# Minibinder substitutions against a Corynebacterium N-acetyltransferase

The target is an N-acetyltransferase from Corynebacterium, or possibly one domain of it.

Target sequence: MTMLIRLALASDAPALARIRNWAAEESTALFDNTPVTVANRTRWLAEEPVVFVADVDGEVIGYASYGPFRVLTGYRHTVENSVYVLPGNQGAGIGTGLLQTLIAHAEANPDVHRMVVWIESTNEASLALHRRHGFEEKGRLTEVGYKCGRWLDVTILERAC

Starting binder: MRRFFSFLDGDALKAYAEEAKKNGDVFRFTARDDDRESEYEIRFERDENGLVLGFRLTRRPLR

This is the structural model for those sequences.
Amino acid sequence: MTMLIRLALASDAPALARIRNWAAEESTALFDNTPVTVANRTRWLAEEPVVFVADVDGEVIGYASYGPFRVLTGYRHTVENSVYVLPGNQGAGIGTGLLQTLIAHAEANPDVHRMVVWIESTNEASLALHRRHGFEEKGRLTEVGYKCGRWLDVTILERAC
Amino acid sequence: MRRFFSFLDGDALKAYAEEAKKNGDVFRFTARDDDRESEYEIRFERDENGLVLGFRLTRRPLR
Repeated sequence: MTMLIRLALASDAPALARIRNWAAEESTALFDNTPVTVANRTRWLAEEPVVFVADVDGEVIGYASYGPFRVLTGYRHTVENSVYVLPGNQGAGIGTGLLQTLIAHAEANPDVHRMVVWIESTNEASLALHRRHGFEEKGRLTEVGYKCGRWLDVTILERAC
Repeated sequence: MRRFFSFLDGDALKAYAEEAKKNGDVFRFTARDDDRESEYEIRFERDENGLVLGFRLTRRPLR
């Protein structure tokens, strides 16, 4: 059994779309119900985002990325991260491999001062993963999302880079 | 379910990366799992400044 953590390649666009569409359609991990196309992810990768993939035995089953927290220029040194791992692969150290590698990249980037994550508040696995990697809870927004027939809270965590 | 990568945590991964510098970016250890010994190998990939850009973790049963 082999796990490979690496920077995403353009050829990963199909897998990235598949994983994001799972998050959008079958979970509360992403507050967007609209699926994306492979072409959409190809365009995203052409913008050269920081994206790491987890390849397990030749199949990309997770990814982590960071990018701008907000568009206003005063926020330019703050990034926001996301981590997704497909069902059946969670709890096998894949999220740790993705998140630690992503954080190390951000720490080496002189333009990045802070990393922020927004996690649906019942997602205990993601909250625990981020807390183990130096993120601290800074707030909770009540019922700001609506998905899967229910109102959802968001927990906000951050760490220094 | 067997958790072949459950020994990964952030501090351990950093330590493995530092030790791997001493051996061509490879860190190896053995552990017993389900009455089998396995060799684990982590090979790190770095940029020109030494930043880890990823890694390959493999499990190789010994017997």

All structures and binding outcomes here come from computation, and none has been measured.

## The binder strand along the target's N-terminus

Q: Binder strand residues L57 and R59 form backbone hydrogen bonds with target M3 and M1, respectively, and L57 also rests against M3. How do L57W and R59F change affinity?

A: They probably lower it sharply, so the starting design remains the parent. Both bonds survive and F59 meets target M1, but binder K14 loses target Q100. The bulky rings may disturb the fit elsewhere.

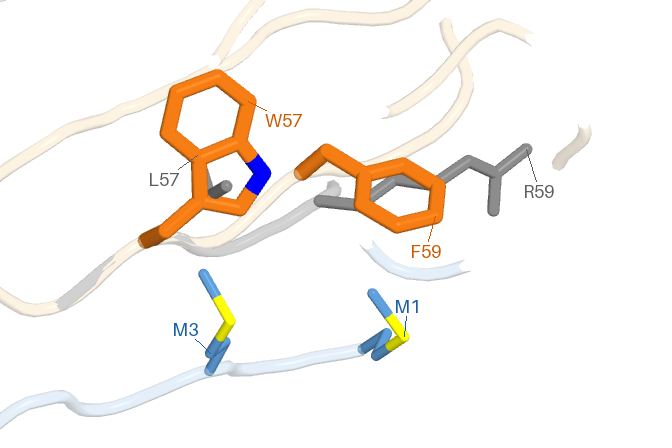
L57W and R59F near target M1 and M3, with old side chains gray, new ones orange and target residues blue. In every panel, a dashed line is a polar contact in that particular model; a bond that most other predictions lack is treated as absent in the text.

Q: In the binder's N-terminal loop, R3 grazes target A92 and D9 grazes T96. Strand residue F55 lies against target M3, I5 and G97, while L57 pairs with M3. Do R3Q, D9N, F55N and L57V tend to improve or spoil binding?

A: They are predicted to spoil it badly, and the parent stays. No reliable binding mode emerges. Trading F55's ring for a small polar group plausibly leaves a hydrophobic patch uncovered.

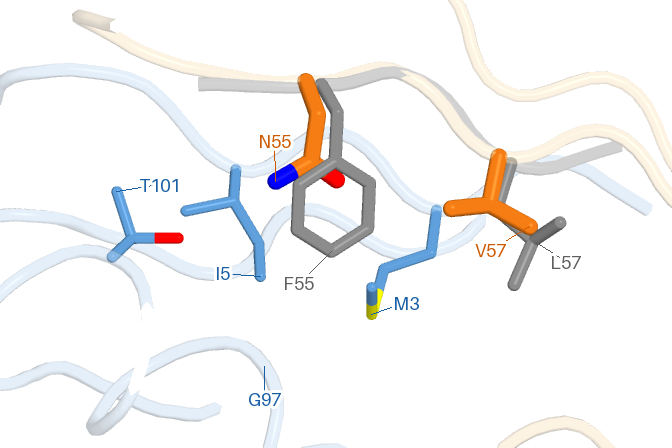
F55N and L57V near target M3, I5, G97 and T101.

Q: Binder R56 touches target T2 and L4, T58 touches T2, R59 pairs with M1, and D9 skims T96. Would you expect D9Y, R56M, T58S and R59I to help engagement?

A: No, they should hinder it, and are dropped. M56 retains target L4, but both M56 and S58 lose close contact with T2. That thinner coverage may outweigh a new salt bridge from binder K14 to target E107.

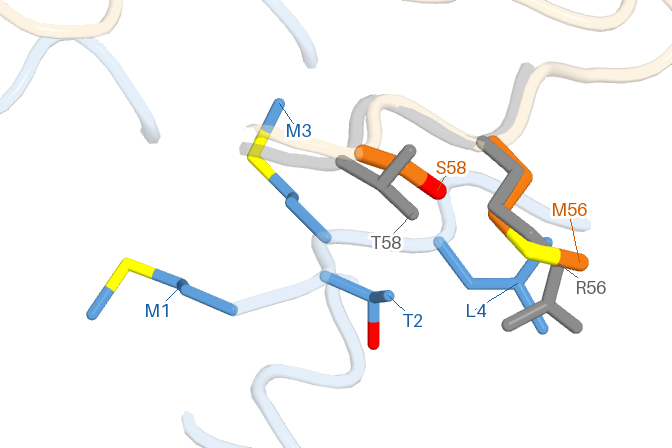
R56M and T58S near target M1 through L4.

Q: Binder R3 only brushes target A92, and R59 holds target M1 through its backbone. How do R3K and R59A change affinity?

A: They probably raise it, and this variant becomes the parent. Both contacts persist, and binder T58 gains a hydrogen bond to target T2. Backbone pairing needs no long side chain, so alanine may suffice, but neither substitution can be credited alone.

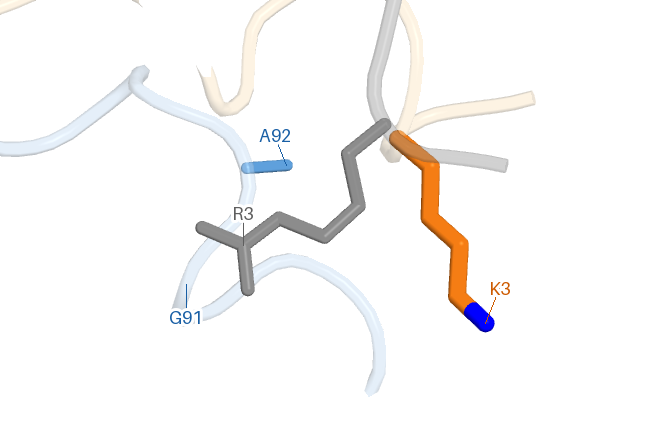
R3K near target G91 and A92.

Q: Binder loop residues R2 and S6 lightly touch target M1 and G91–G93, respectively, while F55 and L57 pair with target I5 and M3. Do R2P, S6W, F55Y and L57E improve or spoil binding?

A: They are expected to spoil it severely, so the parent stands. The binder cannot be placed with confidence. A hydroxyl and a charge near the hydrophobic target M3 and I5 could be costly, as could a bulky W6.

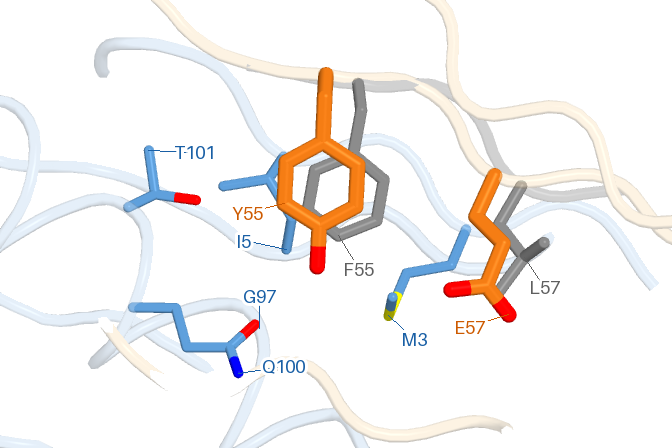
F55Y and L57E near target M3, I5, G97, Q100 and T101.

## The N-terminal loop and the strand's side chains

Q: Binder F5 covers target M1, T2 and M3, and R56 lies across T2 and L4. Would you expect F5H and R56Y to help?

A: No, they should hinder engagement greatly, and neither is kept. H5 merely grazes target G93, Y56 keeps only L4, and binder T58 loses its hydrogen bond. Polar histidine probably suits the target's methionines less well than phenylalanine does.

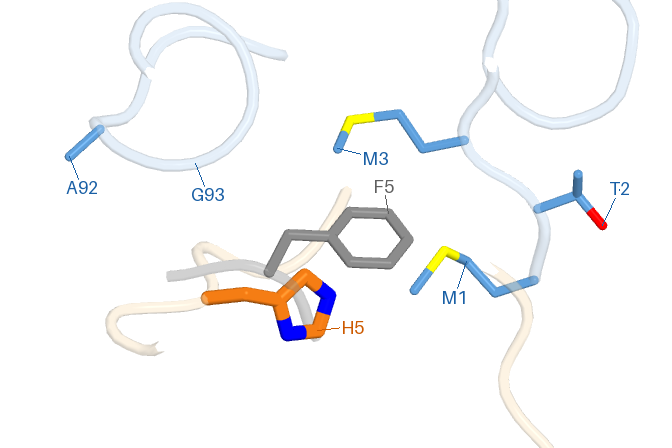
F5H near target M1, T2, M3, A92 and G93.

Q: Binder strand residue L53 loosely borders target I5, R6, L7, F52, T101 and H105. R2 skims target M1, S6 skims G91–G93, and L57 pairs with M3. How do R2K, S6A, L53I and L57A change affinity?

A: They probably lower it, leaving the parent in place. I53 no longer reaches target H105, and K2 shifts toward A92, while A57 keeps the backbone bond. These small changes do not clearly explain the result.

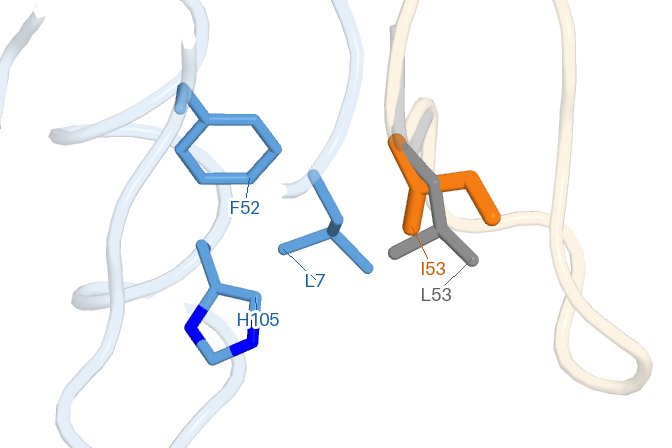
L53I near target L7, F52 and H105.

Q: In the binder's first helix, G10 sits close to target T96, Q100 and H133, while L53 borders the patch around target L7 and F52. Do G10E and L53S improve or spoil binding?

A: The prediction is much poorer binding, and both are discarded. No dependable complex forms in the model. Glutamate may crowd the space that glycine leaves, and serine offers little to a largely nonpolar patch.

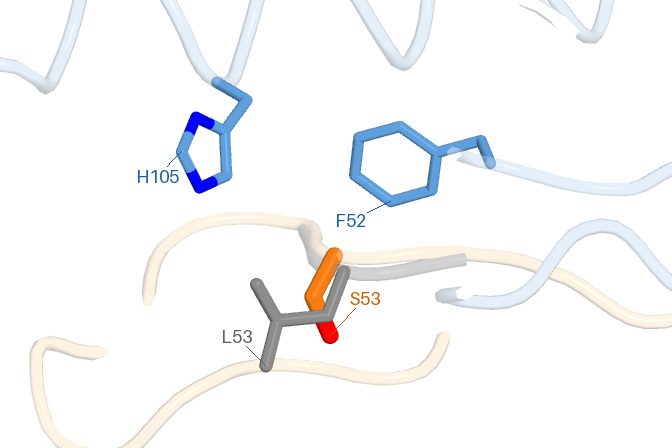
L53S near target F52 and H105.

Q: Binder F55 rests against target M3, I5 and G97, and T58 hydrogen-bonds to target T2. Would you expect F55W and T58D to help?

A: No, they should hinder engagement, so the parent holds. Those contacts survive and W55 adds a hydrogen bond to target T101, but binder K14 loses target Q100 and R56 loses L4. The larger ring may nudge its neighbours away.

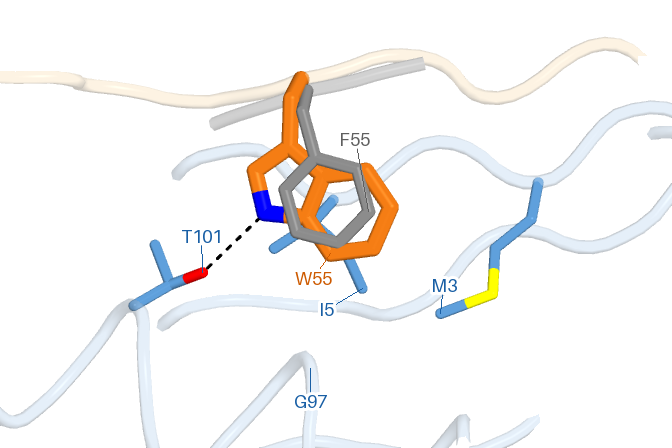
F55W near target M3, I5, G97 and T101.

## The first helix and the loops

Q: Binder S6 skims target G91–G93, and G10 lies near target T96, Q100 and H133. How do S6H and G10S change affinity?

A: They probably lower it and are set aside. H6 keeps the same light contacts, while S10 presses against target Q100 and H133. Closer contact need not help: the helix may fit best with no side chain here.

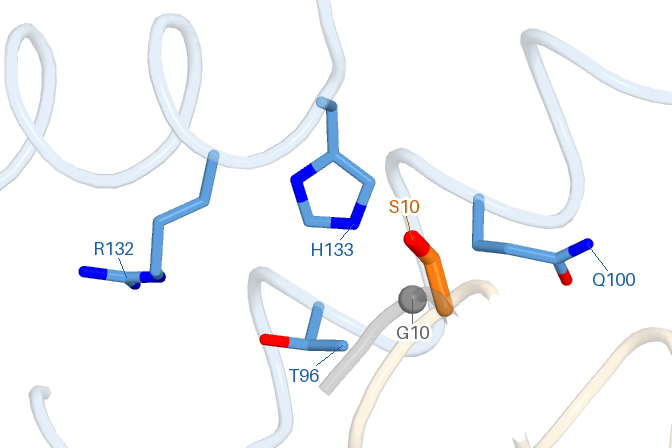
G10S near target T96, Q100, R132 and H133.

Q: Binder helix residue L13 touches target Q100, and loop residue L51 touches H105 and A108. R2 grazes target M1, and R56 spans T2 and L4. Do R2H, L13I, L51F and R56E improve or spoil binding?

A: Predicted binding suffers heavily, and the parent stays. The model finds no convincing placement. Reshaping both leucines while reversing the charge at position 56 may unsettle several patches at once.

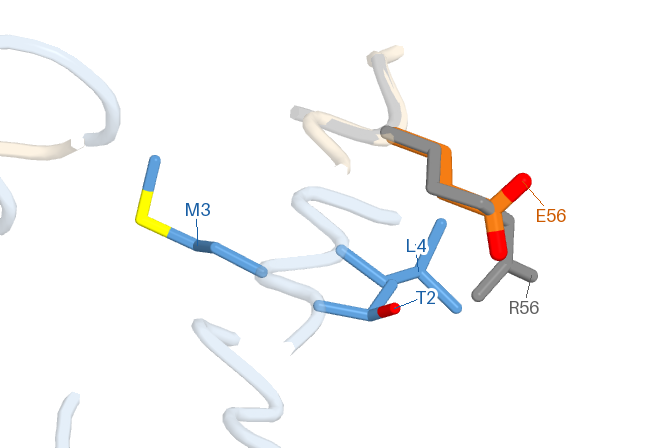
R56E near target T2, M3 and L4.

Q: In the binder loop, F4 touches target M1, S6 skims G91–G93 and L8 rests against G93, while L57 pairs with target M3. Would you expect F4Y, S6A, L8Q and L57V to help?

A: No, they should hinder engagement greatly, and none carries forward. Y4 adds target V56 and A92 and hydrogen-bonds to N89, but A6 and Q8 lose steady contact. The binder shifts, taking its L13 and K14 off target Q100, which probably costs more than Y4 gains.

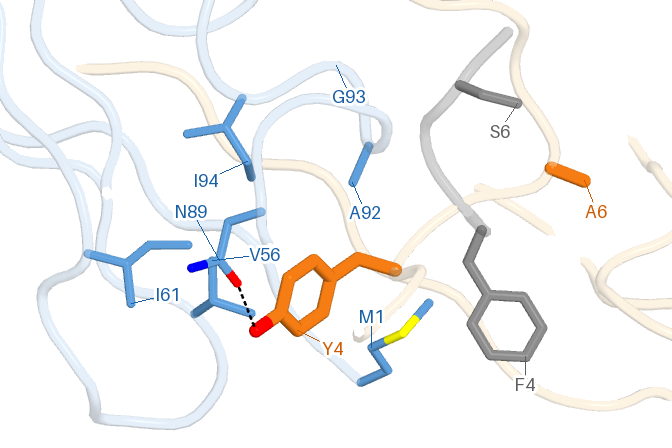
F4Y and S6A near target M1, V56, N89, A92 and G93.

## Around target M3, I5 and L7

Q: Binder F5 covers target M1 through M3, and F55 meets M3, I5 and G97. How do F5Y and F55Y change affinity?

A: They probably lower it sharply, so both phenylalanines stay. Y5 moves to target A92 and G93, Y55 loses G97, and binder T58's hydrogen bond disappears. The added hydroxyls may be hard to accommodate in these nonpolar sites.

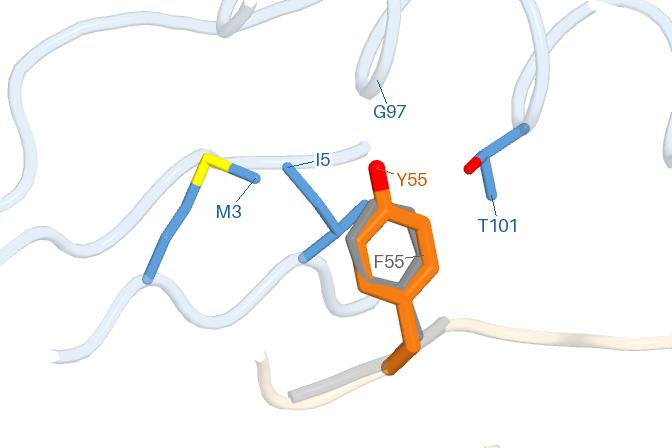
F55Y near target M3, I5, G97 and T101.

Q: Binder F5, F55 and L57 all meet target M3, and S6 lies beside target G91–G93. Do F5Y, S6V, F55A and L57A improve or spoil binding?

A: They are predicted to spoil it badly and are dropped. No trustworthy arrangement is found. The alanines can still offer backbone bonds, but probably leave too little nonpolar surface to cover target M3 and I5.

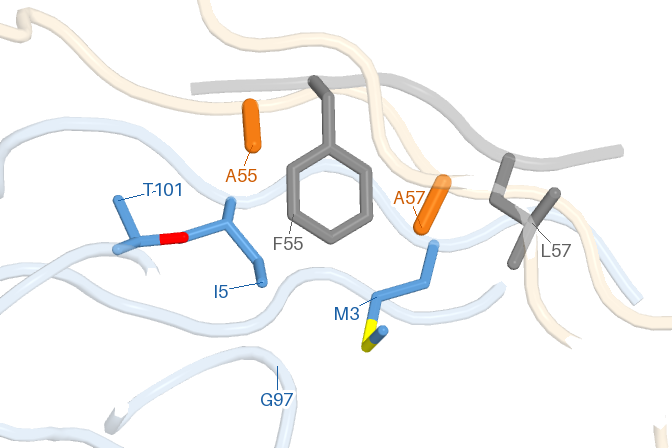
F55A and L57A near target M3, I5, G97 and T101.

Q: Binder L53 loosely borders target L7, F52 and H105, among others, and R56 spans target T2 and L4. Would you expect L53K and R56K to help?

A: No, they should be a major hindrance, and the parent remains. K53 loses target L7 and H105, K56 loses L4, and binder L51 also leaves target H105. A charge at position 53 likely suits this hydrophobic patch poorly.

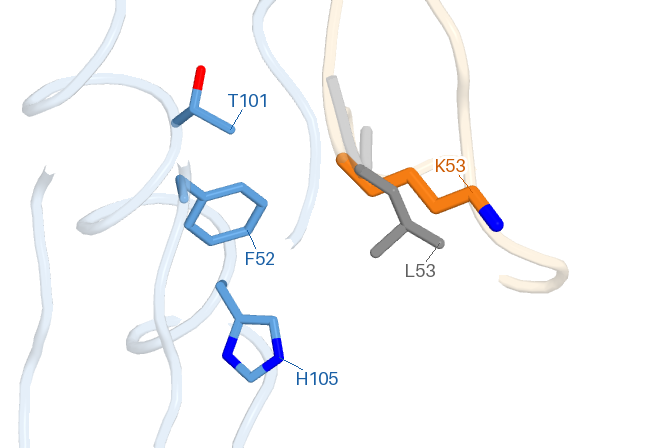
L53K near target F52, T101 and H105.

Q: Binder R2 grazes target M1, A59 pairs with it, L53 lies near target L7, and loop residue N49 makes no lasting contact. How do R2K, N49K, L53I and A59V change affinity?

A: They probably lower it, so none is adopted. I53 settles against target L7 and V59 keeps its backbone bond, but binder F5 loses target M1 and T58 loses its hydrogen bond to T2. A looser hold on the target's N-terminus may be responsible.

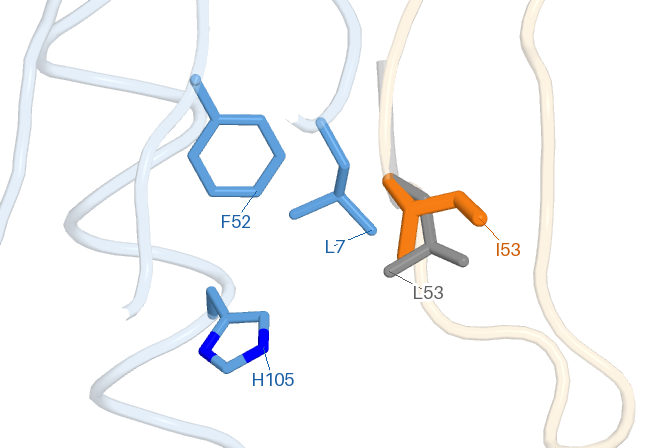
L53I near target L7, F52 and H105.

## Facing the target's N-terminus and helix

Q: Binder F4 touches target M1 and D9 skims T96, while helix residues A12 and Y16 have no regular partner on the target. Do F4P, D9T, A12M and Y16F improve or spoil binding?

A: They are predicted to improve it, and this variant becomes the parent. P4 still touches target M1, T9 still skims T96, and M12 and F16 stay off the interface. These contacts do not explain the gain. Proline might stiffen the loop, or the helix substitutions might steady the fold.

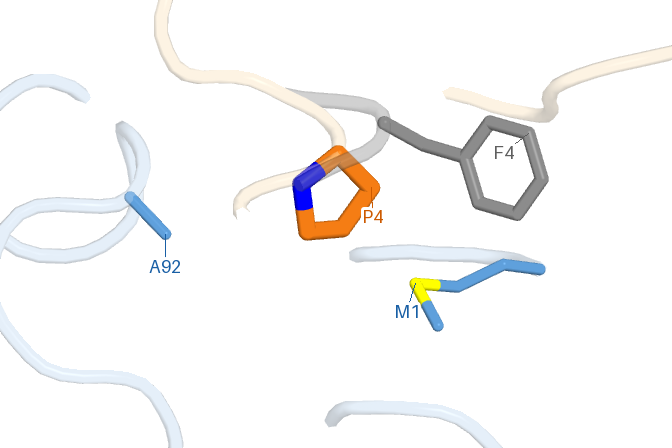
F4P near target M1 and A92.

Q: Binder L13 now rests against target T96 and Q100, and L51 against H105 and A108. Would you expect L13F and L51F to help?

A: No, they should hinder engagement greatly, so the leucines stay. F13 keeps only target Q100, F51 keeps only A108, and binder L53 loses target L7. Rigid rings may fit this helical surface less closely than leucines do.

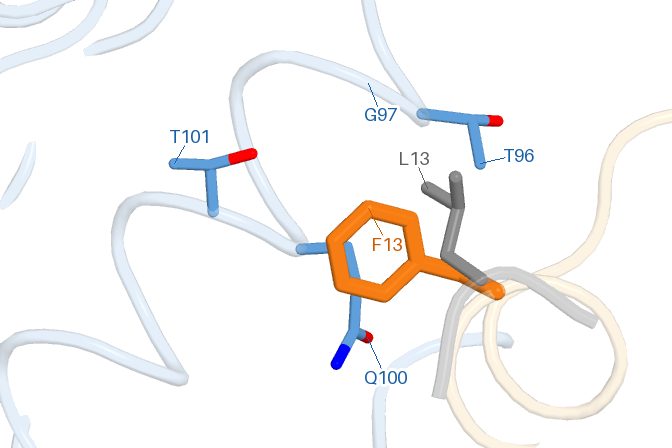
L13F near target T96, G97, Q100 and T101.

Q: Binder L8 brushes target M3, G93 and T96, and L51 touches H105 and A108. F55 meets target M3, I5 and G97, and R56 meets T2 and L4. How do L8N, L51S, F55Y and R56Y change affinity?

A: They probably lower it sharply, and the parent is retained. The binder's position becomes uncertain. Adding polar groups at three hydrophobic contacts is a plausible cause.

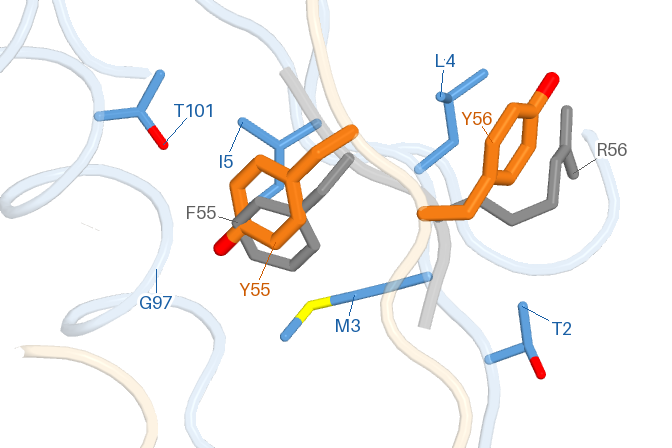
F55Y and R56Y near target T2 through I5, G97 and T101.

## What the target wants from a binder

The best design carries R3K, F4P, D9T, A12M, Y16F and R59A. It is predicted to bind far better than the starting design, with a confidently modelled interface.

Final binder: MRKPFSFLTGDMLKAFAEEAKKNGDVFRFTARDDDRESEYEIRFERDENGLVLGFRLTARPLR

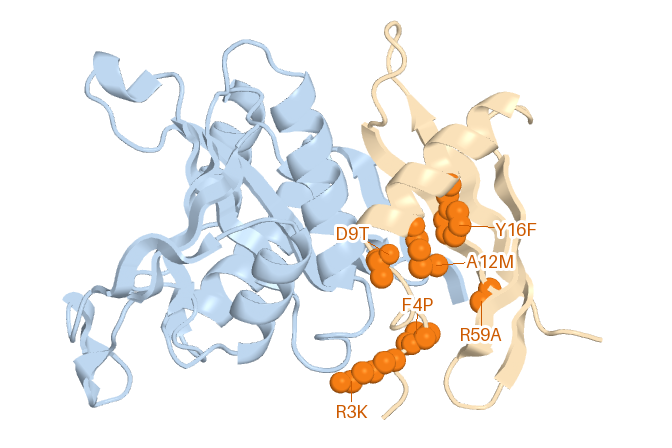
The final complex, with the target pale blue, the binder pale orange and side chains that differ from the start as orange spheres.

The predictions favor a binder strand paired with the target's N-terminal strand: F55, L57 and A59 make backbone hydrogen bonds to target I5, M3 and M1. Alongside them, binder R56 spans target T2 and L4, and T58's hydroxyl is suited to hydrogen bonding with T2.

They also favor hydrophobic side chains of the right shape. Phenylalanine suits binder position 55, over target M3, I5 and G97, and position 5, over M1 and M3. Leucine suits position 13 against target T96 and Q100, position 51 against H105 and A108, and position 53 against L7. Binder K14 adds contact with target Q100, and glycine at position 10 appears to leave room for the target's helix.

Since every variant combines substitutions, these preferences are inferences. The predictions argue against polar or charged replacements at the hydrophobic sites, even tyrosine for phenylalanine, against aromatic rings in place of the leucines, and against gaining a new contact at the expense of those with the target's N-terminus or Q100.